# A minibinder against a RelE/ParE family toxin

The target is a type II toxin-antitoxin system RelE/ParE family toxin from Actinomycetes, possibly one domain of it: MTAFARVVLPAHVREQIKAVTDPAVLKAVVQALMMIEENLEFGVPLGTNDVTGDLRGCRKVYVDAPGPDKPRYRLVYWLSPSEAMPRKARVLAFGERRGLRAYDLAVGSYNADRLSQGQPPVEQLSDAELGLTD

The starting design is a 79-residue minibinder: SRRRRERKRERIRRLLEELDEAYEETFPDFPDDDDDIDLGTFFEELFDDFPRPFYGGDGDFDAIFRLFRRYVRRLRRLA

Co-folded model of the target and the binder:
Amino acid sequence: MTAFARVVLPAHVREQIKAVTDPAVLKAVVQALMMIEENLEFGVPLGTNDVTGDLRGCRKVYVDAPGPDKPRYRLVYWLSPSEAMPRKARVLAFGERRGLRAYDLAVGSYNADRLSQGQPPVEQLSDAELGLTD
Amino acid sequence: SRRRRERKRERIRRLLEELDEAYEETFPDFPDDDDDIDLGTFFEELFDDFPRPFYGGDGDFDAIFRLFRRYVRRLRRLA
Repeated sequence: MTAFARVVLPAHVREQIKAVTDPAVLKAVVQALMMIEENLEFGVPLGTNDVTGDLRGCRKVYVDAPGPDKPRYRLVYWLSPSEAMPRKARVLAFGERRGLRAYDLAVGSYNADRLSQGQPPVEQLSDAELGLTD
Repeated sequence: SRRRRERKRERIRRLLEELDEAYEETFPDFPDDDDDIDLGTFFEELFDDFPRPFYGGDGDFDAIFRLFRRYVRRLRRLA
């Protein structure tokens, strides 16, 4: 029933992931990417934030090796071309959860991806146009 | 241990071939960007670049292999 979105990874995201050489983290990244691909509602929706910018239409997943501590890493992706037509899960950024690094990288990548696909900047769209309700 | 690793590589290669077939059946006209790669190709890239960490415990490779195999089967059900 749930539509299947193909995960795709641009070169800069692959380099961000490979910068982490801990095999337990790399395994967790692969598992998270598989979960993103098989479950369109797996990631947590993002919104607009004065500090990080506008990430409406994007989702995040926390990533780390199993354990009791808070996860160290964050993946940010969007369902392209929209949440209403989720053909691809395009990964925008991967980085440490602390310091907002992944969000900063994602904002730039997200608007560039939308432009390359002929879509307006996210700041010009309503939640309905992004496939977000409520 | 070398022979065991070589058999695991061959099994992954076969699964990647099955994945490519399943993707073509499921998304025959879906356009791709030149810079993007799919999850299966990324897994092979990680395996080629970091083989020792993925062999670090007997269970790590087997766990990833099982997840990948389950994923290929799920794609084929969609086709």

The site combines strand and helix. The target's strands contribute R6, V7, V8, L9 and R90, with loop residues F4, A5 and P10 close by. Its helices present nonpolar side chains, including I17, L26, V30, L33 and M34, among the charged R14, K18, K27, E37 and E38.

All structures and outcomes here come from computational prediction, and none has been measured in an experiment. Every replacement is in the binder, and each variant is made from, and compared with, the best design so far.

## Helix 2 and the loop before it

The first variant is F42→M, in the binder's helix 2. The starting design cannot be placed reliably on the target, so F42 has no known partners. The variant ranks worse. It is no easier to place, which leaves no contacts to explain the result.

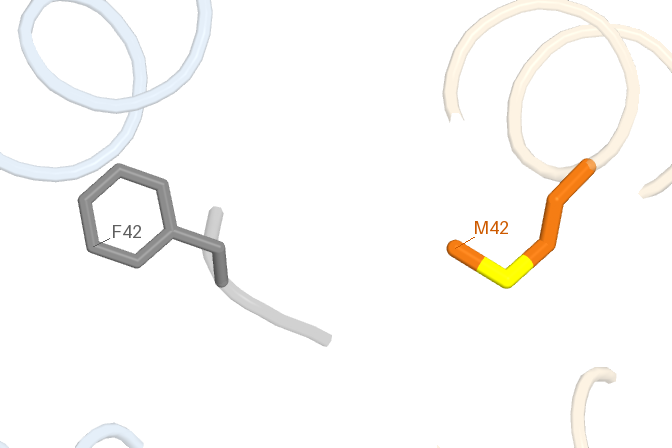
F42→M, with the old binder laid onto the new pose and no target residue near enough to draw; close-ups show old side chains in gray, new ones in orange and target residues in blue. Only one of the repeated predictions is pictured each time, with dashes for its possible hydrogen bonds; the text goes by what most predictions agree on, which may be fewer bonds.

I37→V + D38→T + L39→K changes the end of the loop and the start of helix 2, again at residues with no known partners. Predicted binding is reduced. The docking stays uncertain, and the effects of the three replacements cannot be separated.

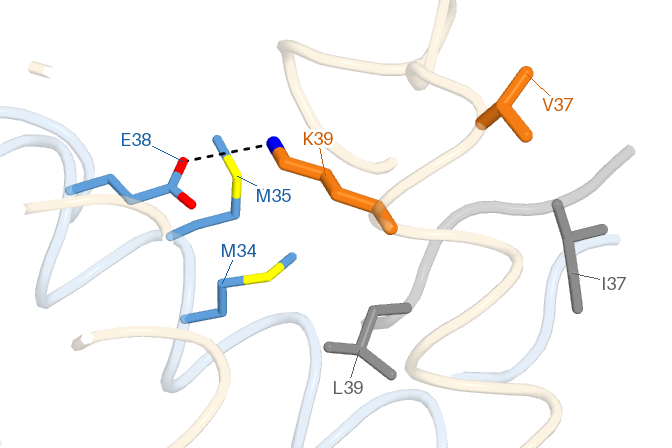
L39→K and I37→V with target M34, M35 and E38, the old binder laid onto the new pose.

D33→T removes a negative charge earlier in the loop, where the aspartate's contacts are likewise unknown. The variant ranks about the same and still has no dependable position on the target. The starting design remains the best design so far.

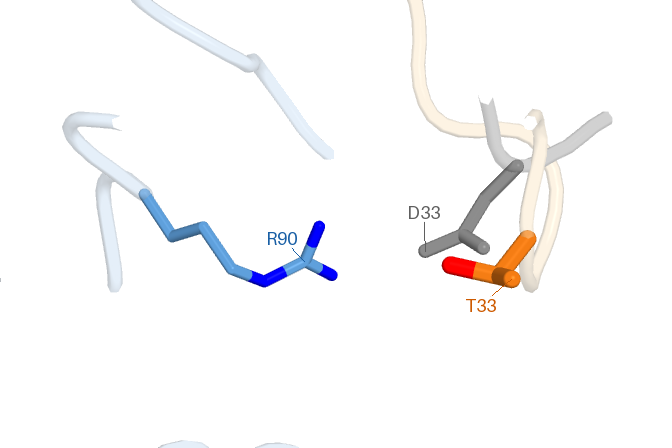
D33→T with target R90.

## Helix 1 and the center of the interface

D20→A replaces an aspartate in helix 1 that has no established partner. This variant is a better predicted binder and becomes the best design so far. The binder now has a defined position on the target, although A20 itself makes no consistent contact. Alanine suits a helix better than aspartate does, so the benefit may come through the binder's own fold.

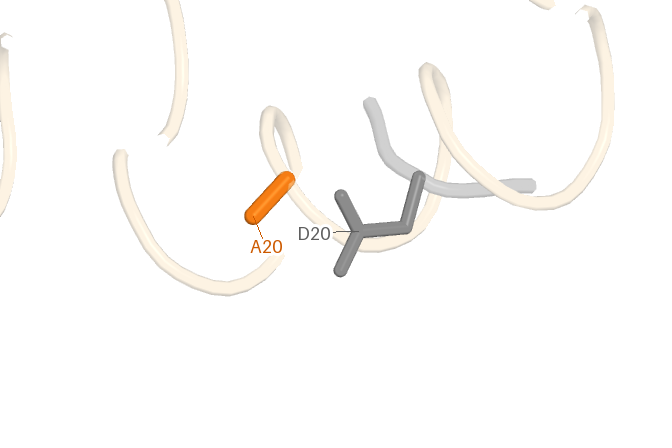
D20→A, with no target residue near enough to draw.

F42→L shrinks a side chain that can now be seen lying against target L9, R14, I17 and L33. Predicted affinity falls sharply. The complex loses its defined arrangement, which suggests that the phenyl ring anchors the binder in this mostly nonpolar patch between strand and helices.

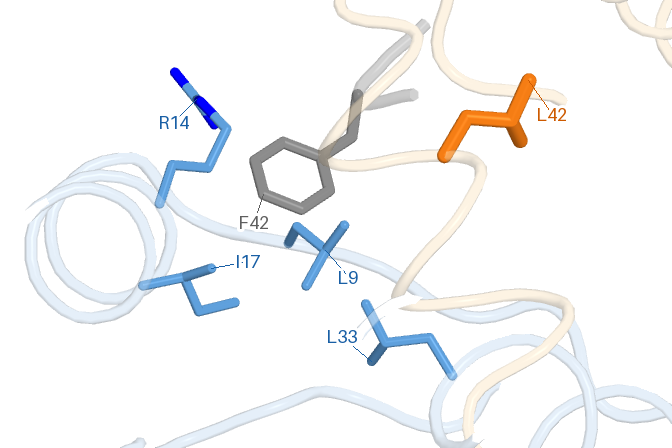
F42→L with target L9, R14, I17 and L33, the variant laid onto the earlier design's pose.

L19→I alters a helix 1 residue that has no lasting contact with the target. Predicted binding is essentially unchanged, and the replacement is not kept. I19 stays clear of the target too. Binder Y23 loses its hydrogen bond and packing with target E37, and binder L75 leaves target F4, apparently at little cost.

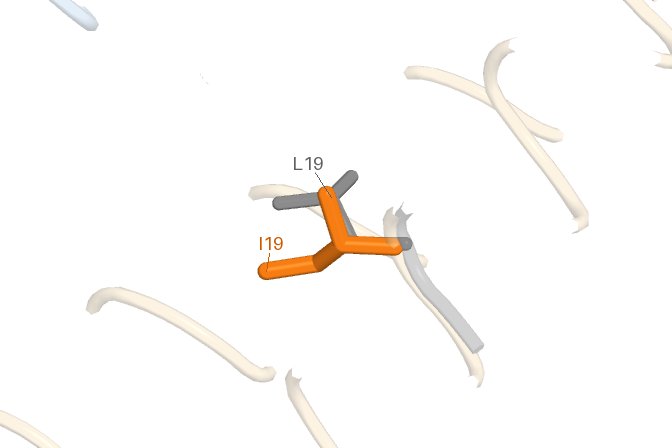
L19→I, with no target residue near enough to draw.

The next variant is D33→N + I37→V + F42→V. Binder D33 forms a salt bridge with target R90, I37 hydrogen-bonds backbone to backbone with target L9 and leans on R14, and F42 occupies its nonpolar patch. The variant ranks far lower. It can no longer be placed with confidence. Shrinking F42 is a plausible cause, given the leucine result, but the lost charge and the shorter residue 37 may also contribute.

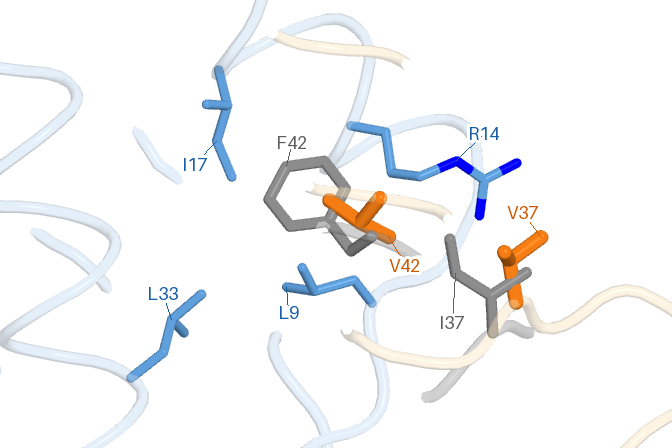
F42→V and I37→V with target L9, R14, I17 and L33.

## The loop beside target F4 and R6

F27→W enlarges a binder loop residue that rests against target F4 and R6. The result is a poorer predicted binder. Its position on the target becomes uncertain, perhaps because the bulkier indole does not fit where the phenyl ring did.

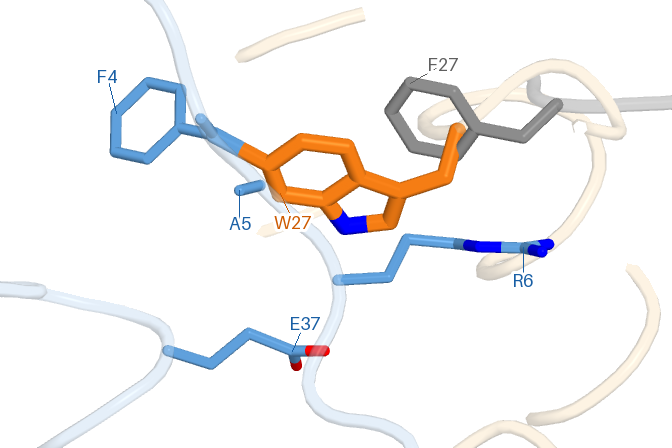
F27→W with target F4, A5, R6 and E37.

F27→Y + D38→G + R66→E returns to that ring and adds two other replacements. Binder D38 only grazes target V7 and L9, and R66, in helix 3, has no regular partner on the target. Predicted affinity rises greatly, and all three replacements are carried forward.

Y27 keeps the contacts with target F4 and R6, G38 lightly brushes target R6, V7 and L9, and E66 stays out of the interface. Nearby, binder D34 gains a backbone hydrogen bond to target R14, and the backbones of binder D35 and target A11 form another, while a few contacts go, including the salt bridge from binder R74 to target E38. A flexible glycine may let the loop settle along the target, but no single replacement can be credited.

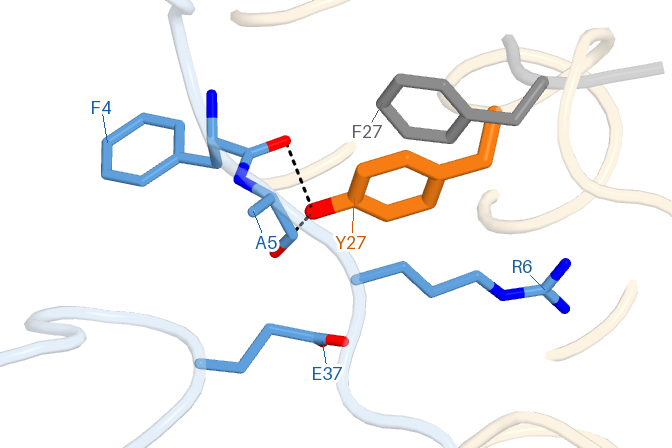
F27→Y with target F4, A5, R6 and E37.

## Helices 2 and 3 against the target's helices

I37→V + F42→L + D60→M pairs the two central positions, which meet target L9, R14, I17 and L33, with a helix 3 aspartate that just reaches target K27. The variant ranks lower. V37 keeps the isoleucine's contacts, L42 retains only target L9 and I17, and M60 rests on target P23. The binder shifts and loses the newly gained hydrogen bonds of its D34 and D35. Thinner packing at the center may be responsible, though the replacements are not separated here.

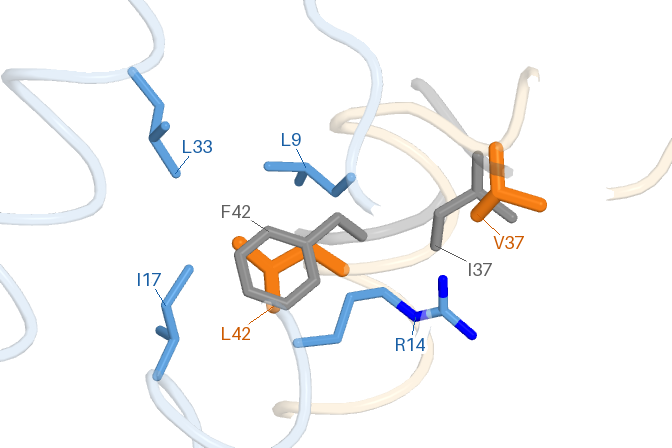
F42→L and I37→V with target L9, R14, I17 and L33.

F43→G + Y71→F + R74→F involves both helices. Binder F43 covers target V30 and M34. Y71 lies against target M34, E37 and E38 and hydrogen-bonds to E37, while R74 contacts target F4 and E38. Predicted binding is greatly reduced, and no reliable arrangement remains. The variant removes a large nonpolar side chain, a hydroxyl and a positive charge beside an acidic patch, and any of these losses could matter.

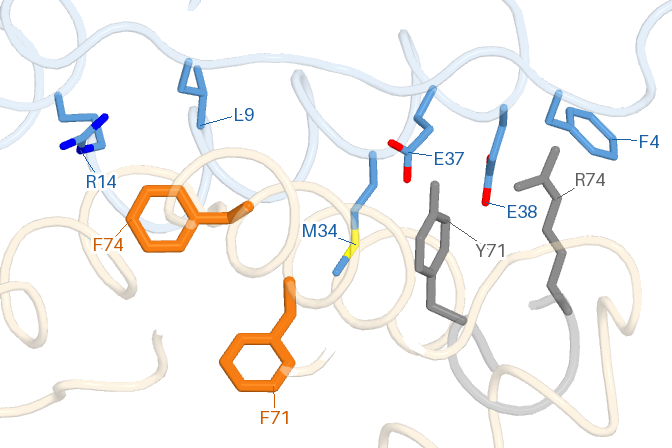
Y71→F and R74→F with target F4, M34, E37 and E38, the variant laid onto the earlier design's pose.

F42→L is now tried alone in the current design, where the ring still touches target L9, R14, I17 and L33. This variant is a much poorer predicted binder. Leucine reaches L9 and I17 but misses R14 and L33, and new salt bridges from binder R74 to target E37 and E38 do not make up the difference. The patch seems to need the breadth of an aromatic ring, since being hydrophobic is not enough.

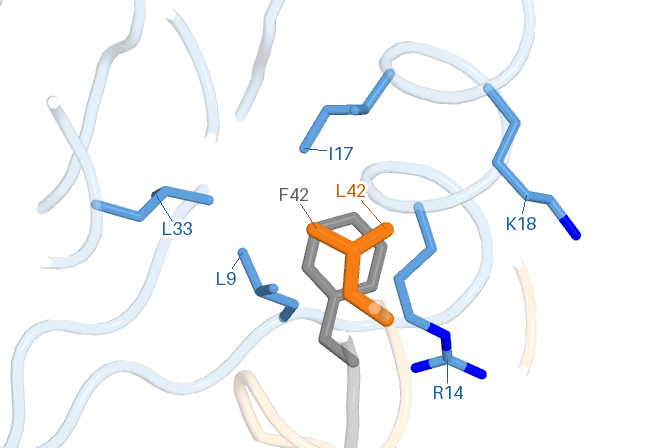
F42→L with target L9, R14, I17, K18 and L33.

In E45→K + L67→M + L78→F, the original glutamate forms salt bridges with target R14 and K18, while the two leucines touch target M34 and F4, respectively. The variant ranks far worse. K45 has no stable partner, M67 contacts target Q31 as well as M34, and F78 hardly reaches target F4. Putting a positive charge beside two positive target residues is the likeliest explanation, although it is not tested alone.

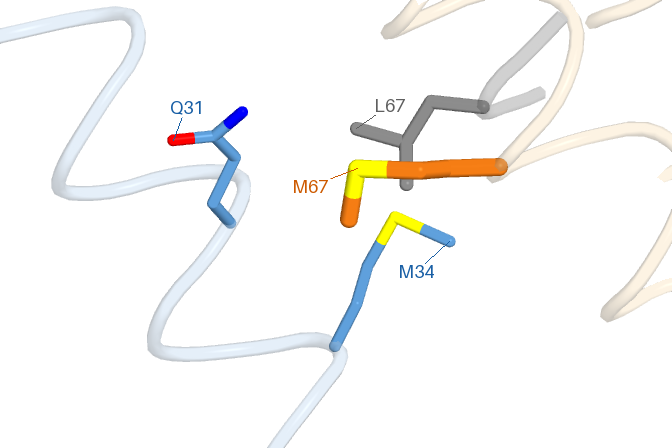
L67→M with target Q31 and M34.

D49→Q replaces a helix 2 aspartate that forms a salt bridge with target K18. Predicted binding is improved, making this the best design so far. The longer, neutral glutamine lies along K18 and hydrogen-bonds to its backbone. Binder L46 also gains contact with target L26, and binder D60 with target P23, though the hydrogen bond from binder D34 to target R14 is lost. A close fit may be worth more here than the charge pair, especially as binder E45 can still offset the lysine's charge.

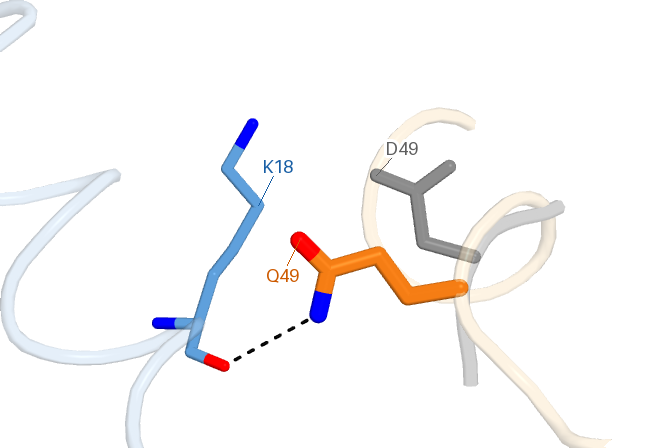
D49→Q with target K18.

## The strand contact and helix 3

I37→V + G59→A + D60→M combines the loop position at target L9 and R14 with two helix 3 residues. Binder G59 has no persistent contact, and D60 now sits against target P23 and A24. Predicted affinity falls. V37 keeps the same partners, A59 meets target P23, and M60 spreads over target T21, P23 and L26. Meanwhile binder F42 loses target L33 and binder F43 loses target M34, so the extra packing at the edge may come at the center's expense.

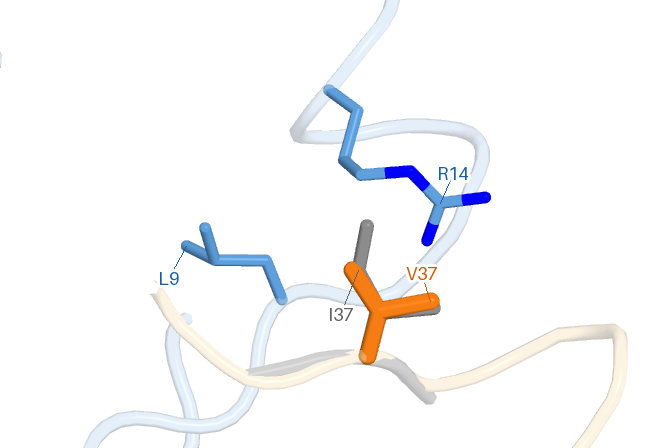
I37→V with target L9 and R14.

I37→V alone takes one methyl group from the residue that pairs with the backbone of target L9 and leans on R14. It ranks worse. Valine preserves both interactions, so the local contacts do not explain the result. Farther away, binder F43, F61 and L67 lose target M34, P23 and V30, respectively, hinting that isoleucine helps set how the helices sit.

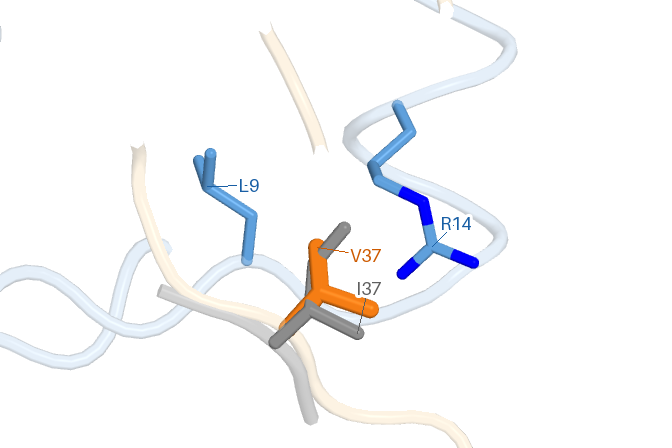
I37→V with target L9 and R14.

D60→M alone puts a long nonpolar side chain where the aspartate touches target P23 and A24. Predicted binding is reduced. M60 contacts target P23 and K27, but binder F61 comes away from P23, and binder L67 and F68 both leave target V30. The larger residue may nudge helix 3 off the nonpolar surface, and it also removes a negative charge near target K27.

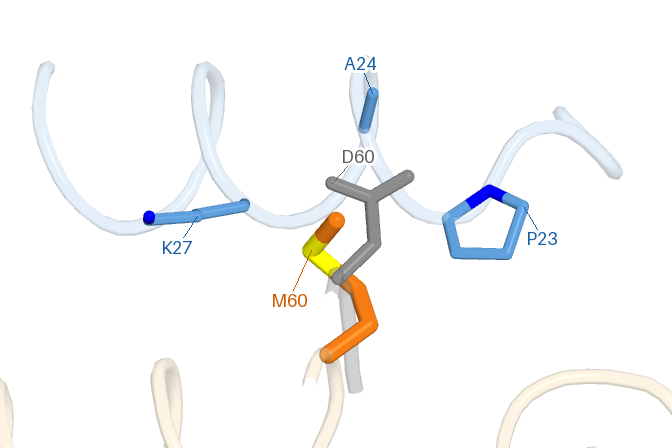
D60→M with target P23, A24 and K27.

I37→V + D60→M + R74→M joins those two replacements to a third. Binder R74 now lies against target E37 and E38, with a salt bridge to E37 and a hydrogen bond to its backbone. The variant ranks much lower. V37 holds its usual contacts, M60 touches only target P23, and M74 contacts target F4 in place of the glutamates. Losing the arginine's polar interactions probably adds to the cost, but the other two replacements each lower the ranking on their own.

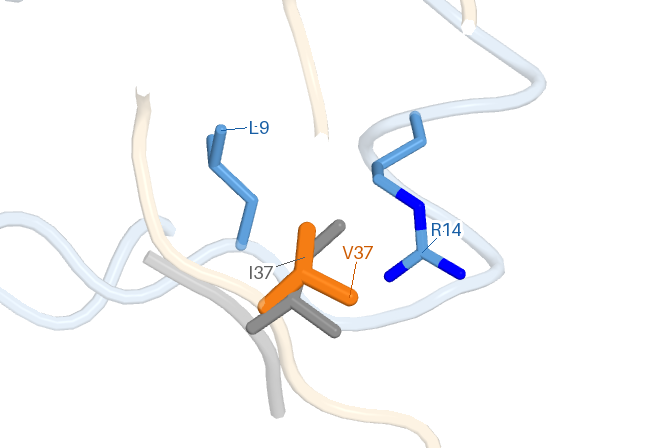
I37→V with target L9 and R14.

A63→V enlarges a small helix 3 residue that sits against target K27. The result is a poorer predicted binder. V63 fails to hold that contact, and binder L46, F61 and L67 lose target L26, P23 and V30, respectively. Valine branches close to the backbone and is less comfortable in a helix, so it may disturb the close approach that alanine allows.

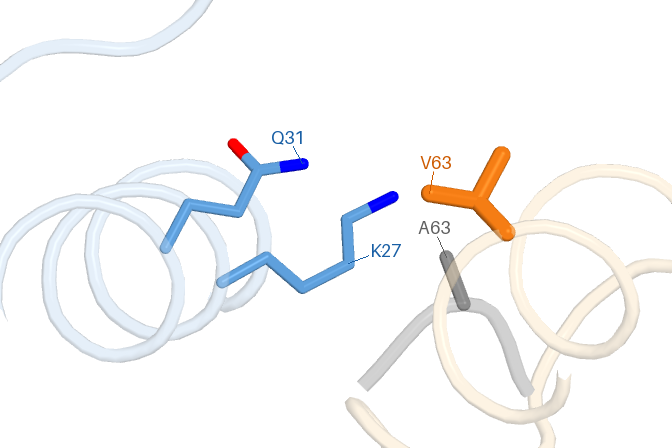
A63→V with target K27 and Q31.

## The whole interface

The best design overall carries D20→A + F27→Y + D38→G + D49→Q + R66→E. It ranks far better than the start, and its interface is predicted with confidence.

Its sequence is: SRRRRERKRERIRRLLEELAEAYEETYPDFPDDDDDIGLGTFFEELFDQFPRPFYGGDGDFDAIFELFRRYVRRLRRLA

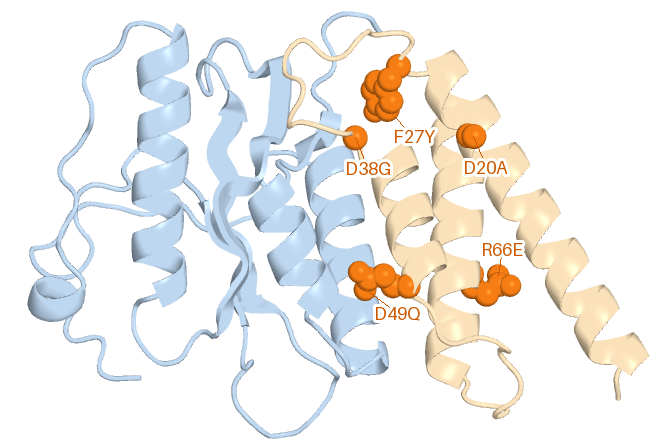
The whole final complex, with the target in pale blue, the binder in pale orange and the side chains that differ from the start as orange spheres.

The predictions favor a nonpolar center built around phenylalanine at binder position 42, against target L9, R14, I17 and L33. Binder L39, F43, L46, F50, I64, L67 and F68 extend this packing across target V7, L26, V30 and M34, although none of them is tested alone. Along the target's first strand, the favored loop has isoleucine at 37 pairing its backbone with target L9, and a single aromatic ring at 27 beside target R6. Glycine at 38 belongs to the combination with the large predicted gain.

Around this center, the favored polar residues complement the target. Binder E45 faces target R14 and K18, binder D36 pairs with target R90, and binder Y71 and R74 engage target E37. At 49, a glutamine that reaches the backbone of target K18 is preferred to an aspartate. Where helix 3 passes target P23 to K27, the compact D60 and A63 are favored, and away from the interface, so is alanine at 20.

The replacements to avoid, by these predictions, are smaller or nonaromatic residues at 42, valine at 37 or 63, tryptophan at 27 and methionine at 60. Reversing the charge at 45 and stripping the side chain from 43 or the polar groups from 71 and 74 also look unfavorable, though that evidence comes only from combined replacements.